Student: The target is a DUF317 domain-containing protein from Streptomyces.

Target sequence: MPSLDLPTTATAAEIITAALAERDITAEFMDEPLIGAGTNTWLDISSDQTATDVDYSRPYVSLYVYTEQTDDASVDRPIESRFDSWRVVVGDGTGRERLAFTAPAPEVDPVVEYIANWLTAPQN

Starting minibinder: SFQDLSKNEKKRVVLEFLRDPYPELRERLYQLGFPGASLKIREEADGSVTIIFIFRKPNPDGTSTLVEHKIELPKDNSDLSEIVRELRKFLDEQ

Predicted starting complex, target first:
């Protein structure tokens, strides 16, 4: 399982997309360009891994790094602080989302393992 | 034409087209409790294009609400003004 062996200039998205791809998990990059002050970025992961893009009427994961210093959610830049955290948000397909898992930003493997297990768990 | 653009170019064109109504749309989103919106393009097998808006807001209980709105542009229709009209209508209905 790769860790933070990638160059320090790699974005969070690049690091975790590579780790997810080793498990045959595909993620879609998202941003919020219709916002005034700034743009959050994240990765969406569909419960239906055969889909060409995420369908929010089915269960999904939204994944990002929370940067405490700036109170920002992003995946489009390098992880700059060991005190940043991965946040895994789960949507149930009805429009409701919850924060389901967190890990310190250097801890990529627990995040990938959580998502891999979520994809194989029975969806109730 | 719009239909001949790549997916990334289509997204850019839609965002540029939305730029003029943006102050109004942002205010309406804020009034509804949505701090922002995402946009993606889906190219359909029949040659039509679906414009997908995704809106997210935090709820008081620490969860979030996601709302999705889709606008379909038929294969031979490049009238982008329908996007703004449909989006305004959708926001009025929220």
């Amino acid at each position: 399982m790769p860790s933070l062996d990638l160059p320090t200039t790699a974005t969070a998205a690049e690091i975790i997309t590579a780790a997810l791809a080793e498990r045959d998990i595909t993620a879609e990059f998202m941003d919020e360009p219709l916002i005034g002050a700034g743009t959050n970025t994240w990765l969406d992961i569909s419960s239906d891994q055969t889909a060409t893009d995420v369908d929010y009427s089915r269960p999904y994961v939204s994944l990002y790094v929370y940067t405490e210093q700036t109170d920002d959610a992003s995946v489009d830049r390098p992880i700059e602080s060991r005190f940043d955290s991965w946040r895994v948000v789960v949507g149930d397909g009805t429009g409701r989302e919850r924060l389901a898992f967190t890990a310190p930003a250097p801890e990529v493997d627990p995040v990938v393992e959580y998502i891999a297990n979520w994809l194989t768990a029975p969806q109730n | 034409s719009f239909q001949d653009l790549s997916k990334n170019e289509k997204k850019r064109v839609v965002l540029e087209f939305l730029r003029d109504p943006y102050p109004e749309l942002r205010e309406r989103l804020y009034q509804l409790g949505f701090p922002g919106a995402s946009l993606k393009i889906r190219e359909e097998a029949d040659g039509s294009v679906t414009i997908i808006f995704i809106f997210r807001k935090p709820n008081p209980d620490g969860t979030s609400t996601l709302v999705e709105h889709k606008i379909e542009l038929p294969k031979d229709n490049s009238d982008l003004s329908e996007i703004v009209r449909e989006l305004r209508k959708f926001l009025d209905e929220q």

Tutor: Every structure and binding effect here is a computed prediction, not a measurement.

Student: Is L15Y/E43N/R56K favourable or unfavourable? Binder L15 rests on target P33 and L34, binder E43 has no steady contact, and binder R56 meets target W42, S62 and E97.

Tutor: Unfavourable, in the prediction. Y15 adds a hydrogen bond to target D31. K56 keeps its bonds to target S62 and E97 but leaves W42, perhaps because lysine lacks arginine's flat end. The substitutions' effects can't be separated.

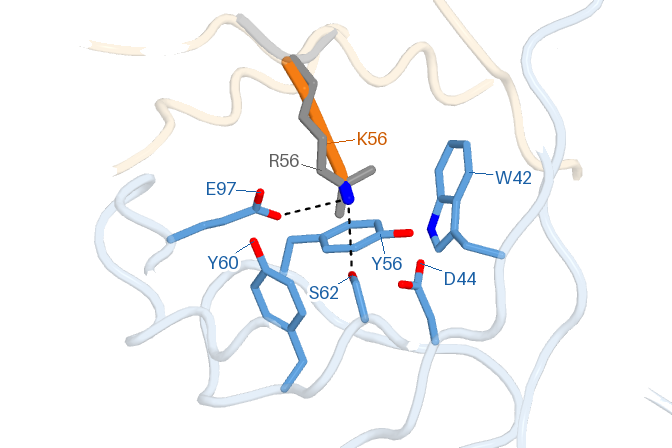
Binder R56K, old side chain gray and new orange, with target residues including W42, S62 and E97 in blue. Throughout, dashed lines are the polar contacts of just the one model drawn; a bond that most other predictions lack is treated as absent in the text.

Student: Before I order R26L/I54T, does it hurt binding? R26 grazes target G36, and I54 lies against target Y56.

Tutor: Yes, predicted binding suffers. L26 reaches target I35 and T54 still meets target Y56, but the smaller, polar threonine may cover that ring less well.

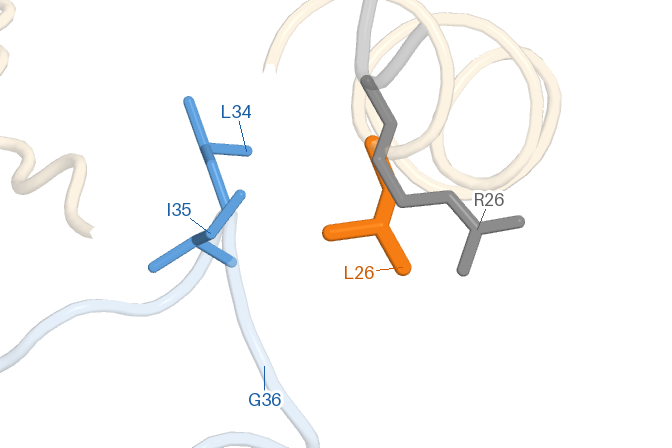
Binder R26L with target L34, I35 and G36.

Student: Would R26L/P35R/I41V hurt? R26 skims target G36, P35 skims target I35, and I41 makes no lasting contact.

Tutor: No, it's predicted to help, and it becomes the running best. L26 settles on target I35, while R35 and V41 contribute little or no contact. Binder A37 gains a backbone hydrogen bond to target E32 and contact with I35. A snugger fit around this partly hydrophobic loop may explain it, though no substitution earns sole credit.

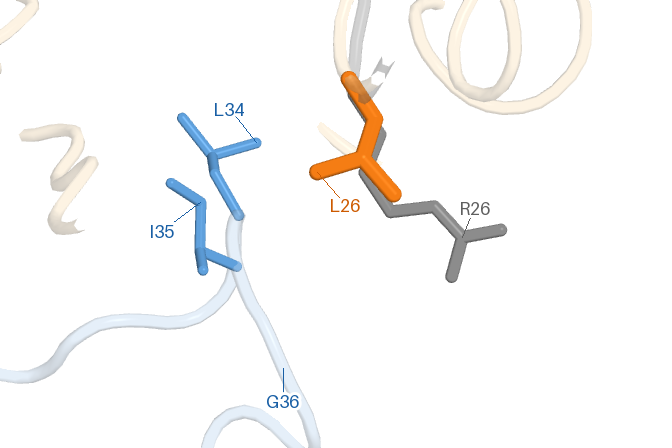
Binder R26L beside target L34, I35 and G36.

Student: What does G36I/R56F/L66F do to affinity? Binder G36 brushes target E32 and I35, R56 bonds to target S62 and E97, and L66 contacts target Y56, Y60 and G95.

Tutor: It sharply reduces predicted affinity, leaving no reliable placement to examine. Phenylalanine can't replace arginine's salt bridge, and added bulk may crowd the interface.

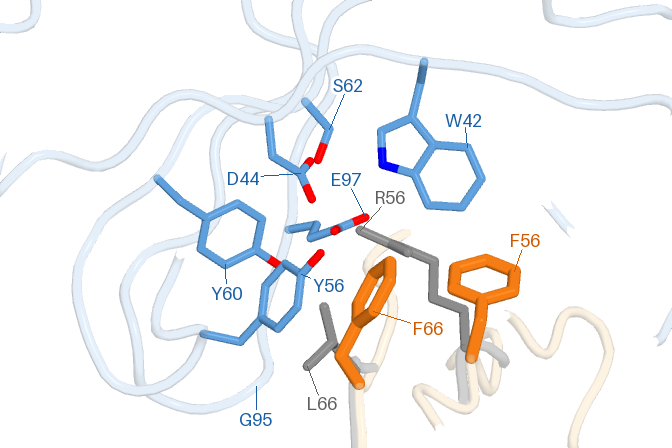
Binder R56F/L66F with target W42, Y56, Y60, S62 and E97.

Student: What's the verdict on Y22M/R56I/L66Y? Y22 touches target L34 and hydrogen-bonds to its backbone, R56 pairs with target E97, and L66 lies on target Y56 and Y60.

Tutor: Unfavourable, with much weaker predicted binding. Y66 hydrogen-bonds to target W42 and S62, but M22 and I56 offer only packing, on target L34 and W42 respectively. Losing the old polar bonds probably outweighs the gains.

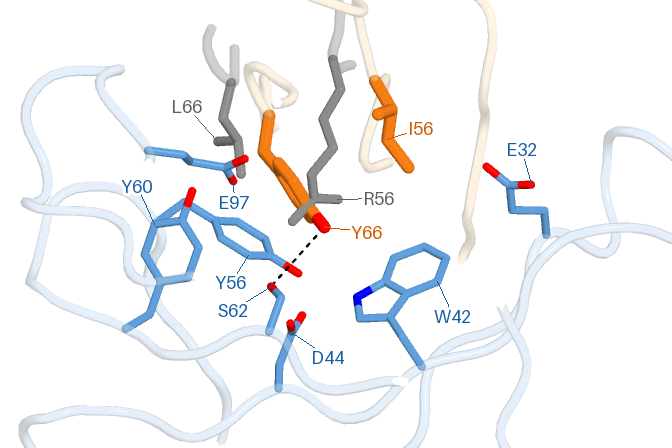
Binder R56I/L66Y with target W42, Y56, S62 and E97.

Student: If built, would L15Y/G36L beat the running best? L15 sits on target P33 and L34, and binder G36 hardly reaches target E32 and I35.

Tutor: It's predicted to fall far short. Both new side chains touch target L34, but the binder shifts and its K11 loses a salt bridge to target D31. The extra bulk may not fit.

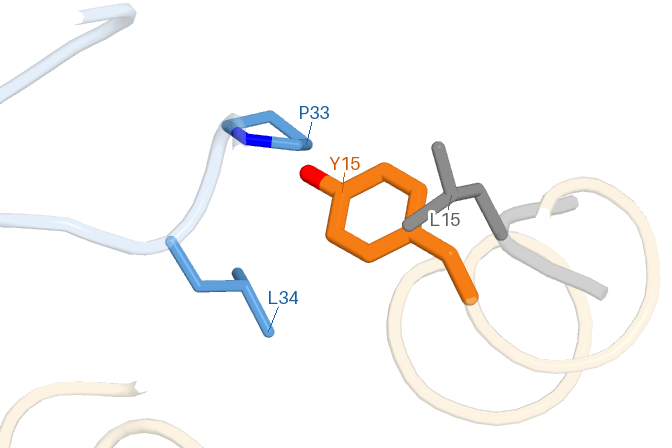
Binder L15Y with target P33 and L34.

Student: Is L26Y/S38N/I52K favourable? L26 covers target I35, S38 hydrogen-bonds to target D31's backbone, and I52 grazes target D53.

Tutor: Strongly unfavourable, as modelled. No dependable bound arrangement emerges, so contacts can't tell us why.

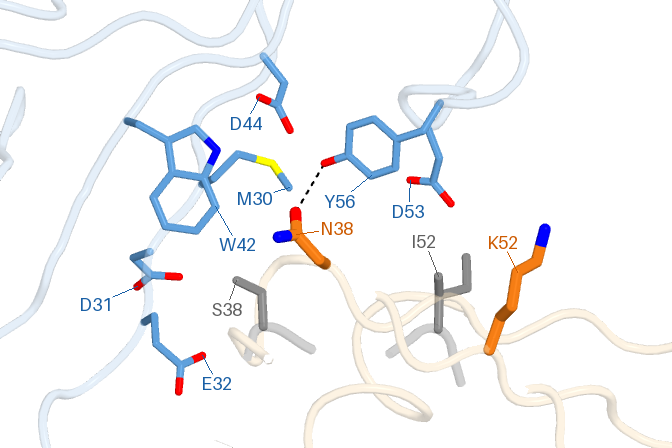
Binder S38N/I52K with target D31, E32, W42 and D53.

Student: Before ordering L26M/A37E, should I expect it to hurt? L26 contacts target I35, while A37 nestles against target L34 and I35 and makes backbone bonds to that loop.

Tutor: Yes, predicted binding suffers badly. M26 keeps target I35 and E37 spreads over target E32, P33 and L34, but the backbone bonds go. Glutamate may be too large there, and repelled by E32.

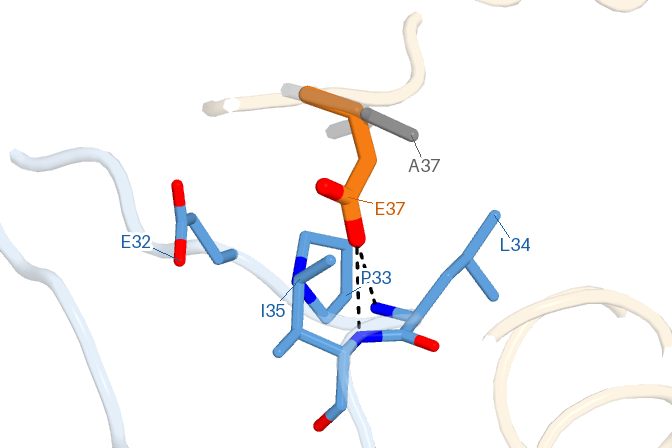
Binder A37E with target E32, P33, L34 and I35.

Student: Would K40F/T63N hurt how it sticks? K40 forms salt bridges with target E28 and D53 and lies on M30; T63 skims target E97 and R98.

Tutor: Yes, it's predicted to hurt greatly. F40 contacts target M30 and Y56, and N63 target E97 and R98. However, K40's salt bridges vanish, as does binder R42's to target D53. This acidic patch seems to need positive charge.

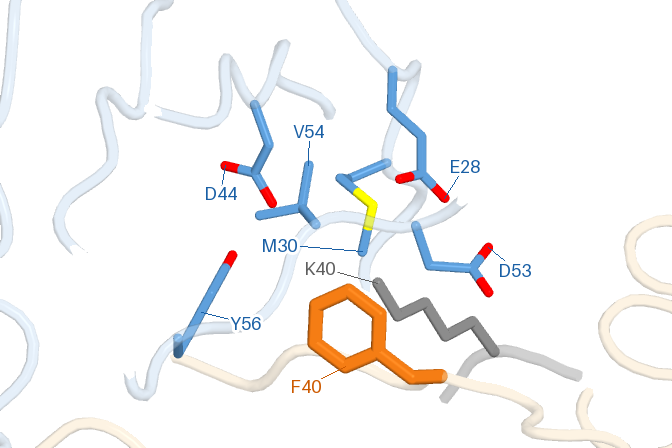
Binder K40F with target E28, M30, D53 and Y56.

Student: What does Y22K/V49S do to affinity? Y22 holds target L34 by packing and a hydrogen bond; V49 has no steady target partner.

Tutor: It raises predicted affinity, making this mutant the running best. K22 still rests on target L34, and S49 stays off the interface. Lysine may suit the acidic target while its carbon chain preserves packing, but the contacts don't clearly explain the gain.

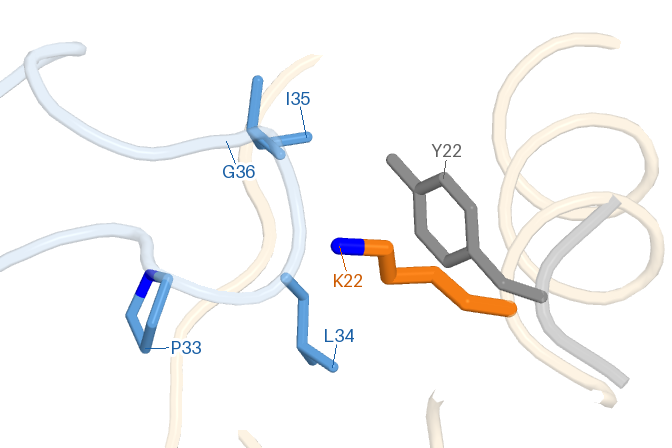
Binder Y22K with target P33, L34 and I35.

Student: What's the verdict on G36L/S64T/I71V? Binder G36 brushes target E32, S64 pairs backbones with target E97, and I71 makes no lasting contact.

Tutor: Much weaker predicted binding. T64 keeps the pairing and V71 stays clear. L36 presses on target P33 and L34, and the binder moves, its L15 and K22 leaving L34. Leucine may act as a wedge.

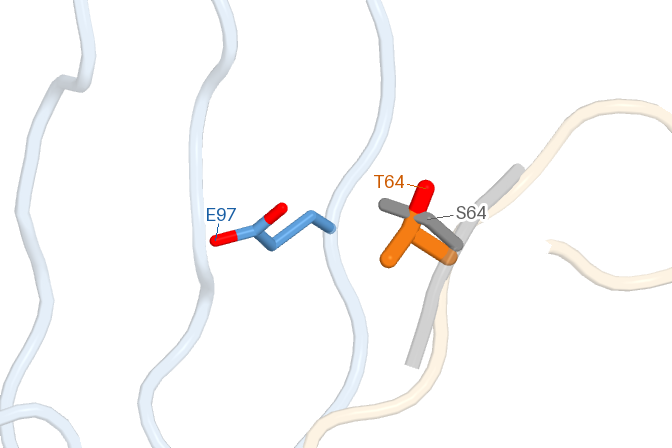
Binder S64T with target E97.

Student: Would Q3F/G36L/I54L beat the running best? Q3 has no steady contact, binder G36 grazes target E32, and I54 rests on target Y56.

Tutor: No, it's expected to fall far short. Its placement is too uncertain to read contacts from, though crowding at binder position 36 is again plausible.

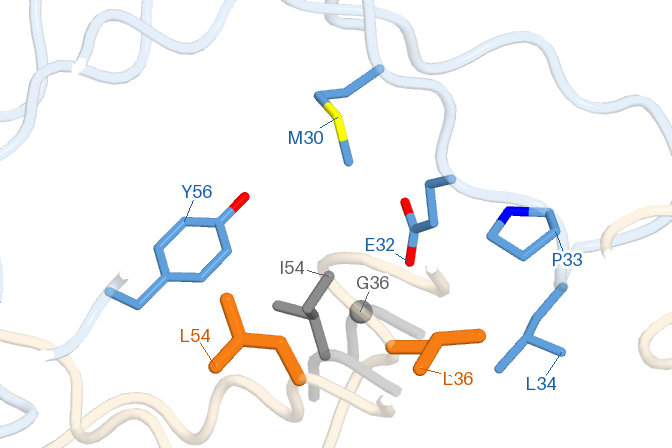
Binder G36L/I54L with target E32, P33, L34 and Y56.

Student: Is L26R/E72L favourable or unfavourable? L26 now touches target L34 and I35; E72 has no regular target partner.

Tutor: Neither; the prediction looks neutral, and the running best stays. R26 still meets target I35, presumably through its carbon chain. That cautions against crediting R26L alone for the earlier gain.

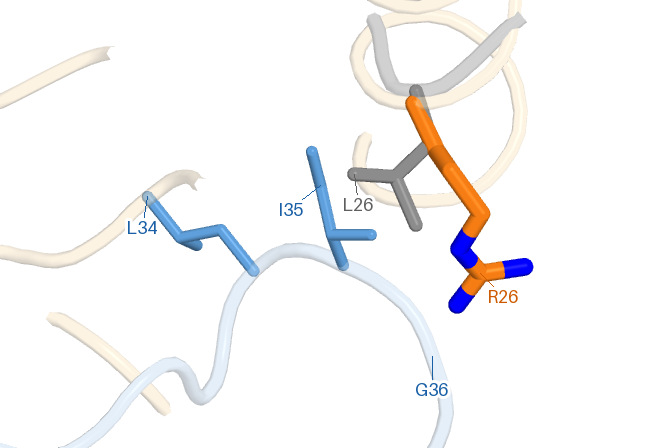
Binder L26R with target L34, I35 and G36.

Student: Before G36L/S64T goes on my order sheet, does it hurt? Binder G36 skims target E32, and S64 hydrogen-bonds to target E97.

Tutor: Yes, modelled binding drops steeply. T64 retains the backbone pairing, but L36 meets target L34 and the binder is displaced, losing bonds to target D31 and E32. Crowding again seems likely.

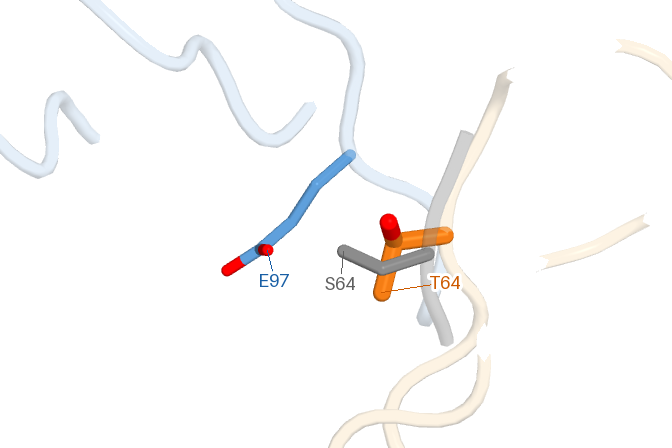
Binder S64T beside target E97.

Student: Would A37E/S64L hurt? A37 contacts target E32, L34 and I35, and S64 bonds to target E97.

Tutor: Yes, it's predicted to hurt severely. E37 adds hydrogen bonds to the target loop's backbone, and L64 keeps only its backbone pairing. The contacts don't readily explain this; burying a charge near target E32 may cost more than those bonds repay.

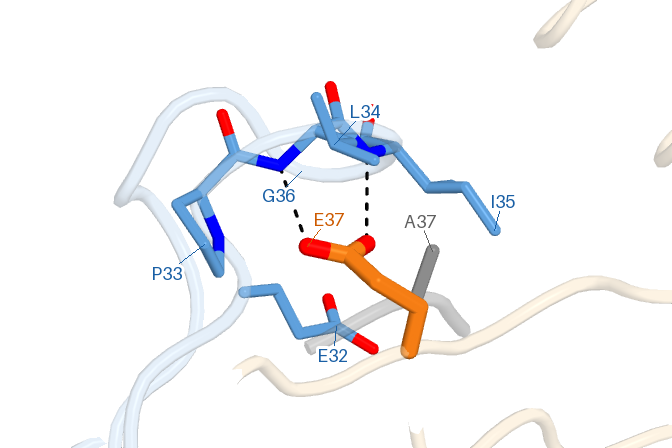
Binder A37E beside target E32, P33, L34 and I35.

Student: What does L15Y/G36L/D76G do to affinity? L15 lies on target P33 and L34, binder G36 brushes target E32, and D76 has no stable contact.

Tutor: It greatly reduces computed affinity. Y15 hydrogen-bonds to target D31 and L36 touches target P33, but the binder shifts and its K11 loses D31. The new contacts apparently can't offset that movement.

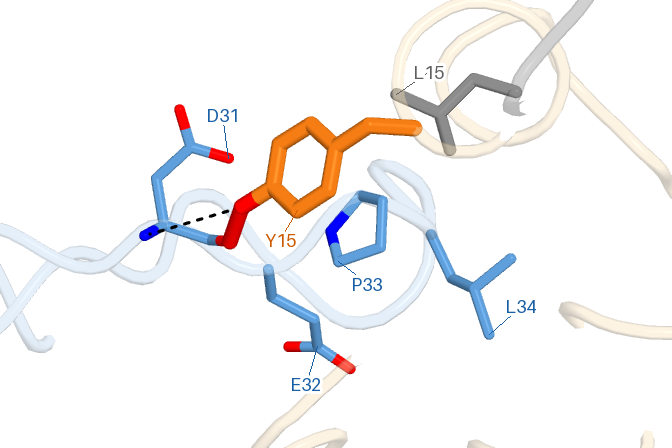
Binder L15Y with target D31, E32, P33 and L34.

Student: What's the verdict on S38A/S64T? S38 bonds to target D31's backbone and touches E32; S64 bonds to target E97.

Tutor: Neutral, with predicted binding about unchanged, so the running best stays. A38 packs against target E32 and W42, perhaps offsetting the lost hydrogen bond, and T64 keeps its backbone pairing. Threonine's apparent tolerance here points to G36L as the problem in G36L/S64T.

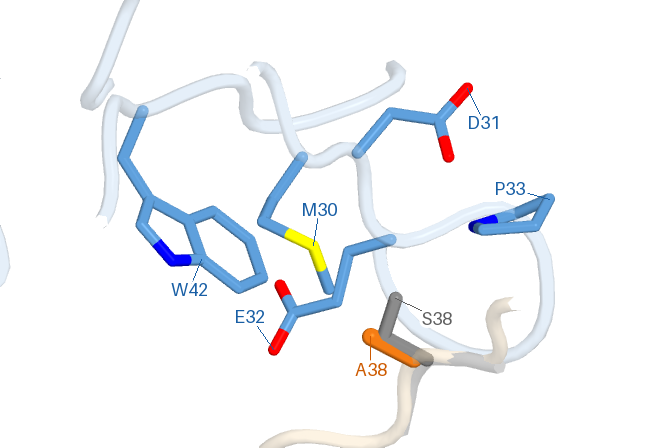
Binder S38A with target D31, E32 and W42.

Student: If built, would L15Y/G36L/S64T beat the running best? The old residues contact the target at P33 and L34, faintly at E32, and at E97, respectively.

Tutor: No, it's predicted to fall far short. Y15 bonds to the backbone of target P33 and L34, L36 meets target E32 and L34, and T64 holds target E97. The binder shifts again, consistent with too little room for leucine.

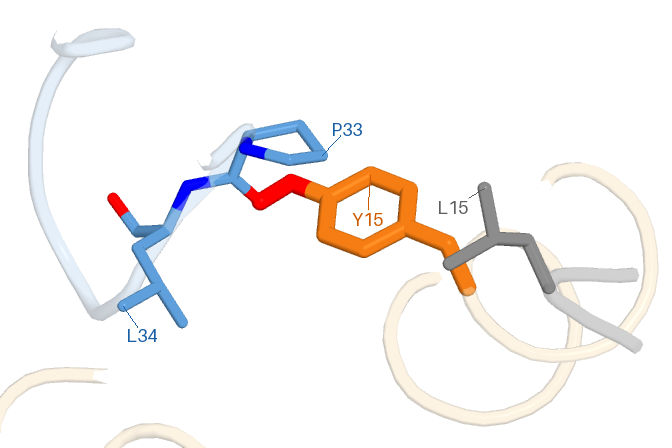
Binder L15Y beside target P33 and L34.

Student: Which design is best overall?

Tutor: The one carrying R26L/P35R/I41V and Y22K/V49S. It's predicted to bind better than the start, with a confidently modelled interface.

Final sequence: SFQDLSKNEKKRVVLEFLRDPKPELLERLYQLGFRGASLKVREEADGSSTIIFIFRKPNPDGTSTLVEHKIELPKDNSDLSEIVRELRKFLDEQ

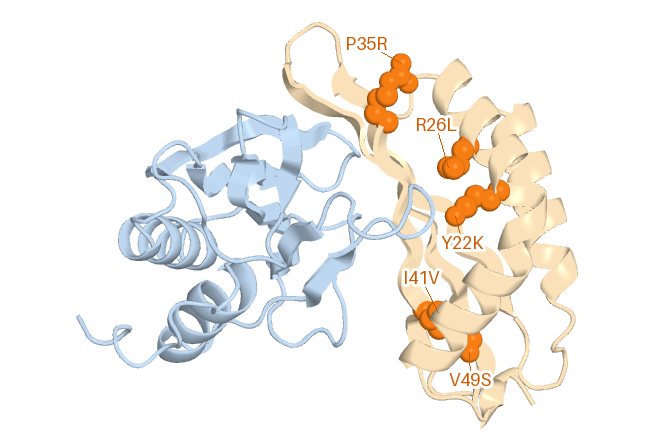
The final complex, target pale blue and binder pale orange, with side chains that differ from the start as orange spheres.

Student: What does this target want from a binder?

Tutor: The predictions favour a close fit around the target's P33, L34 and I35: binder L15, side chains with carbon-rich stretches at 22 and 26, glycine at 36 and alanine at 37. They favour positive charge facing the target's acids, with binder K11 at D31, K40 at E28 and D53, R42 at D53, and R56 at E97. Hydrophobic binder I54 and L66 cover target Y56, while the backbones of binder 64 and 66 pair with target E97 and G95. Alanine at 38 and threonine at 64 appear tolerated together.

Because substitutions come in groups, individual causes remain inferences. Still, the predictions argue against bulk at binder 36, glutamate at 37, and hydrophobic replacements for K40 or R56. Tyrosine at 15 also appears only in losing mutants. Avoid adding contacts at the price of displacing the binder or breaking its salt bridges.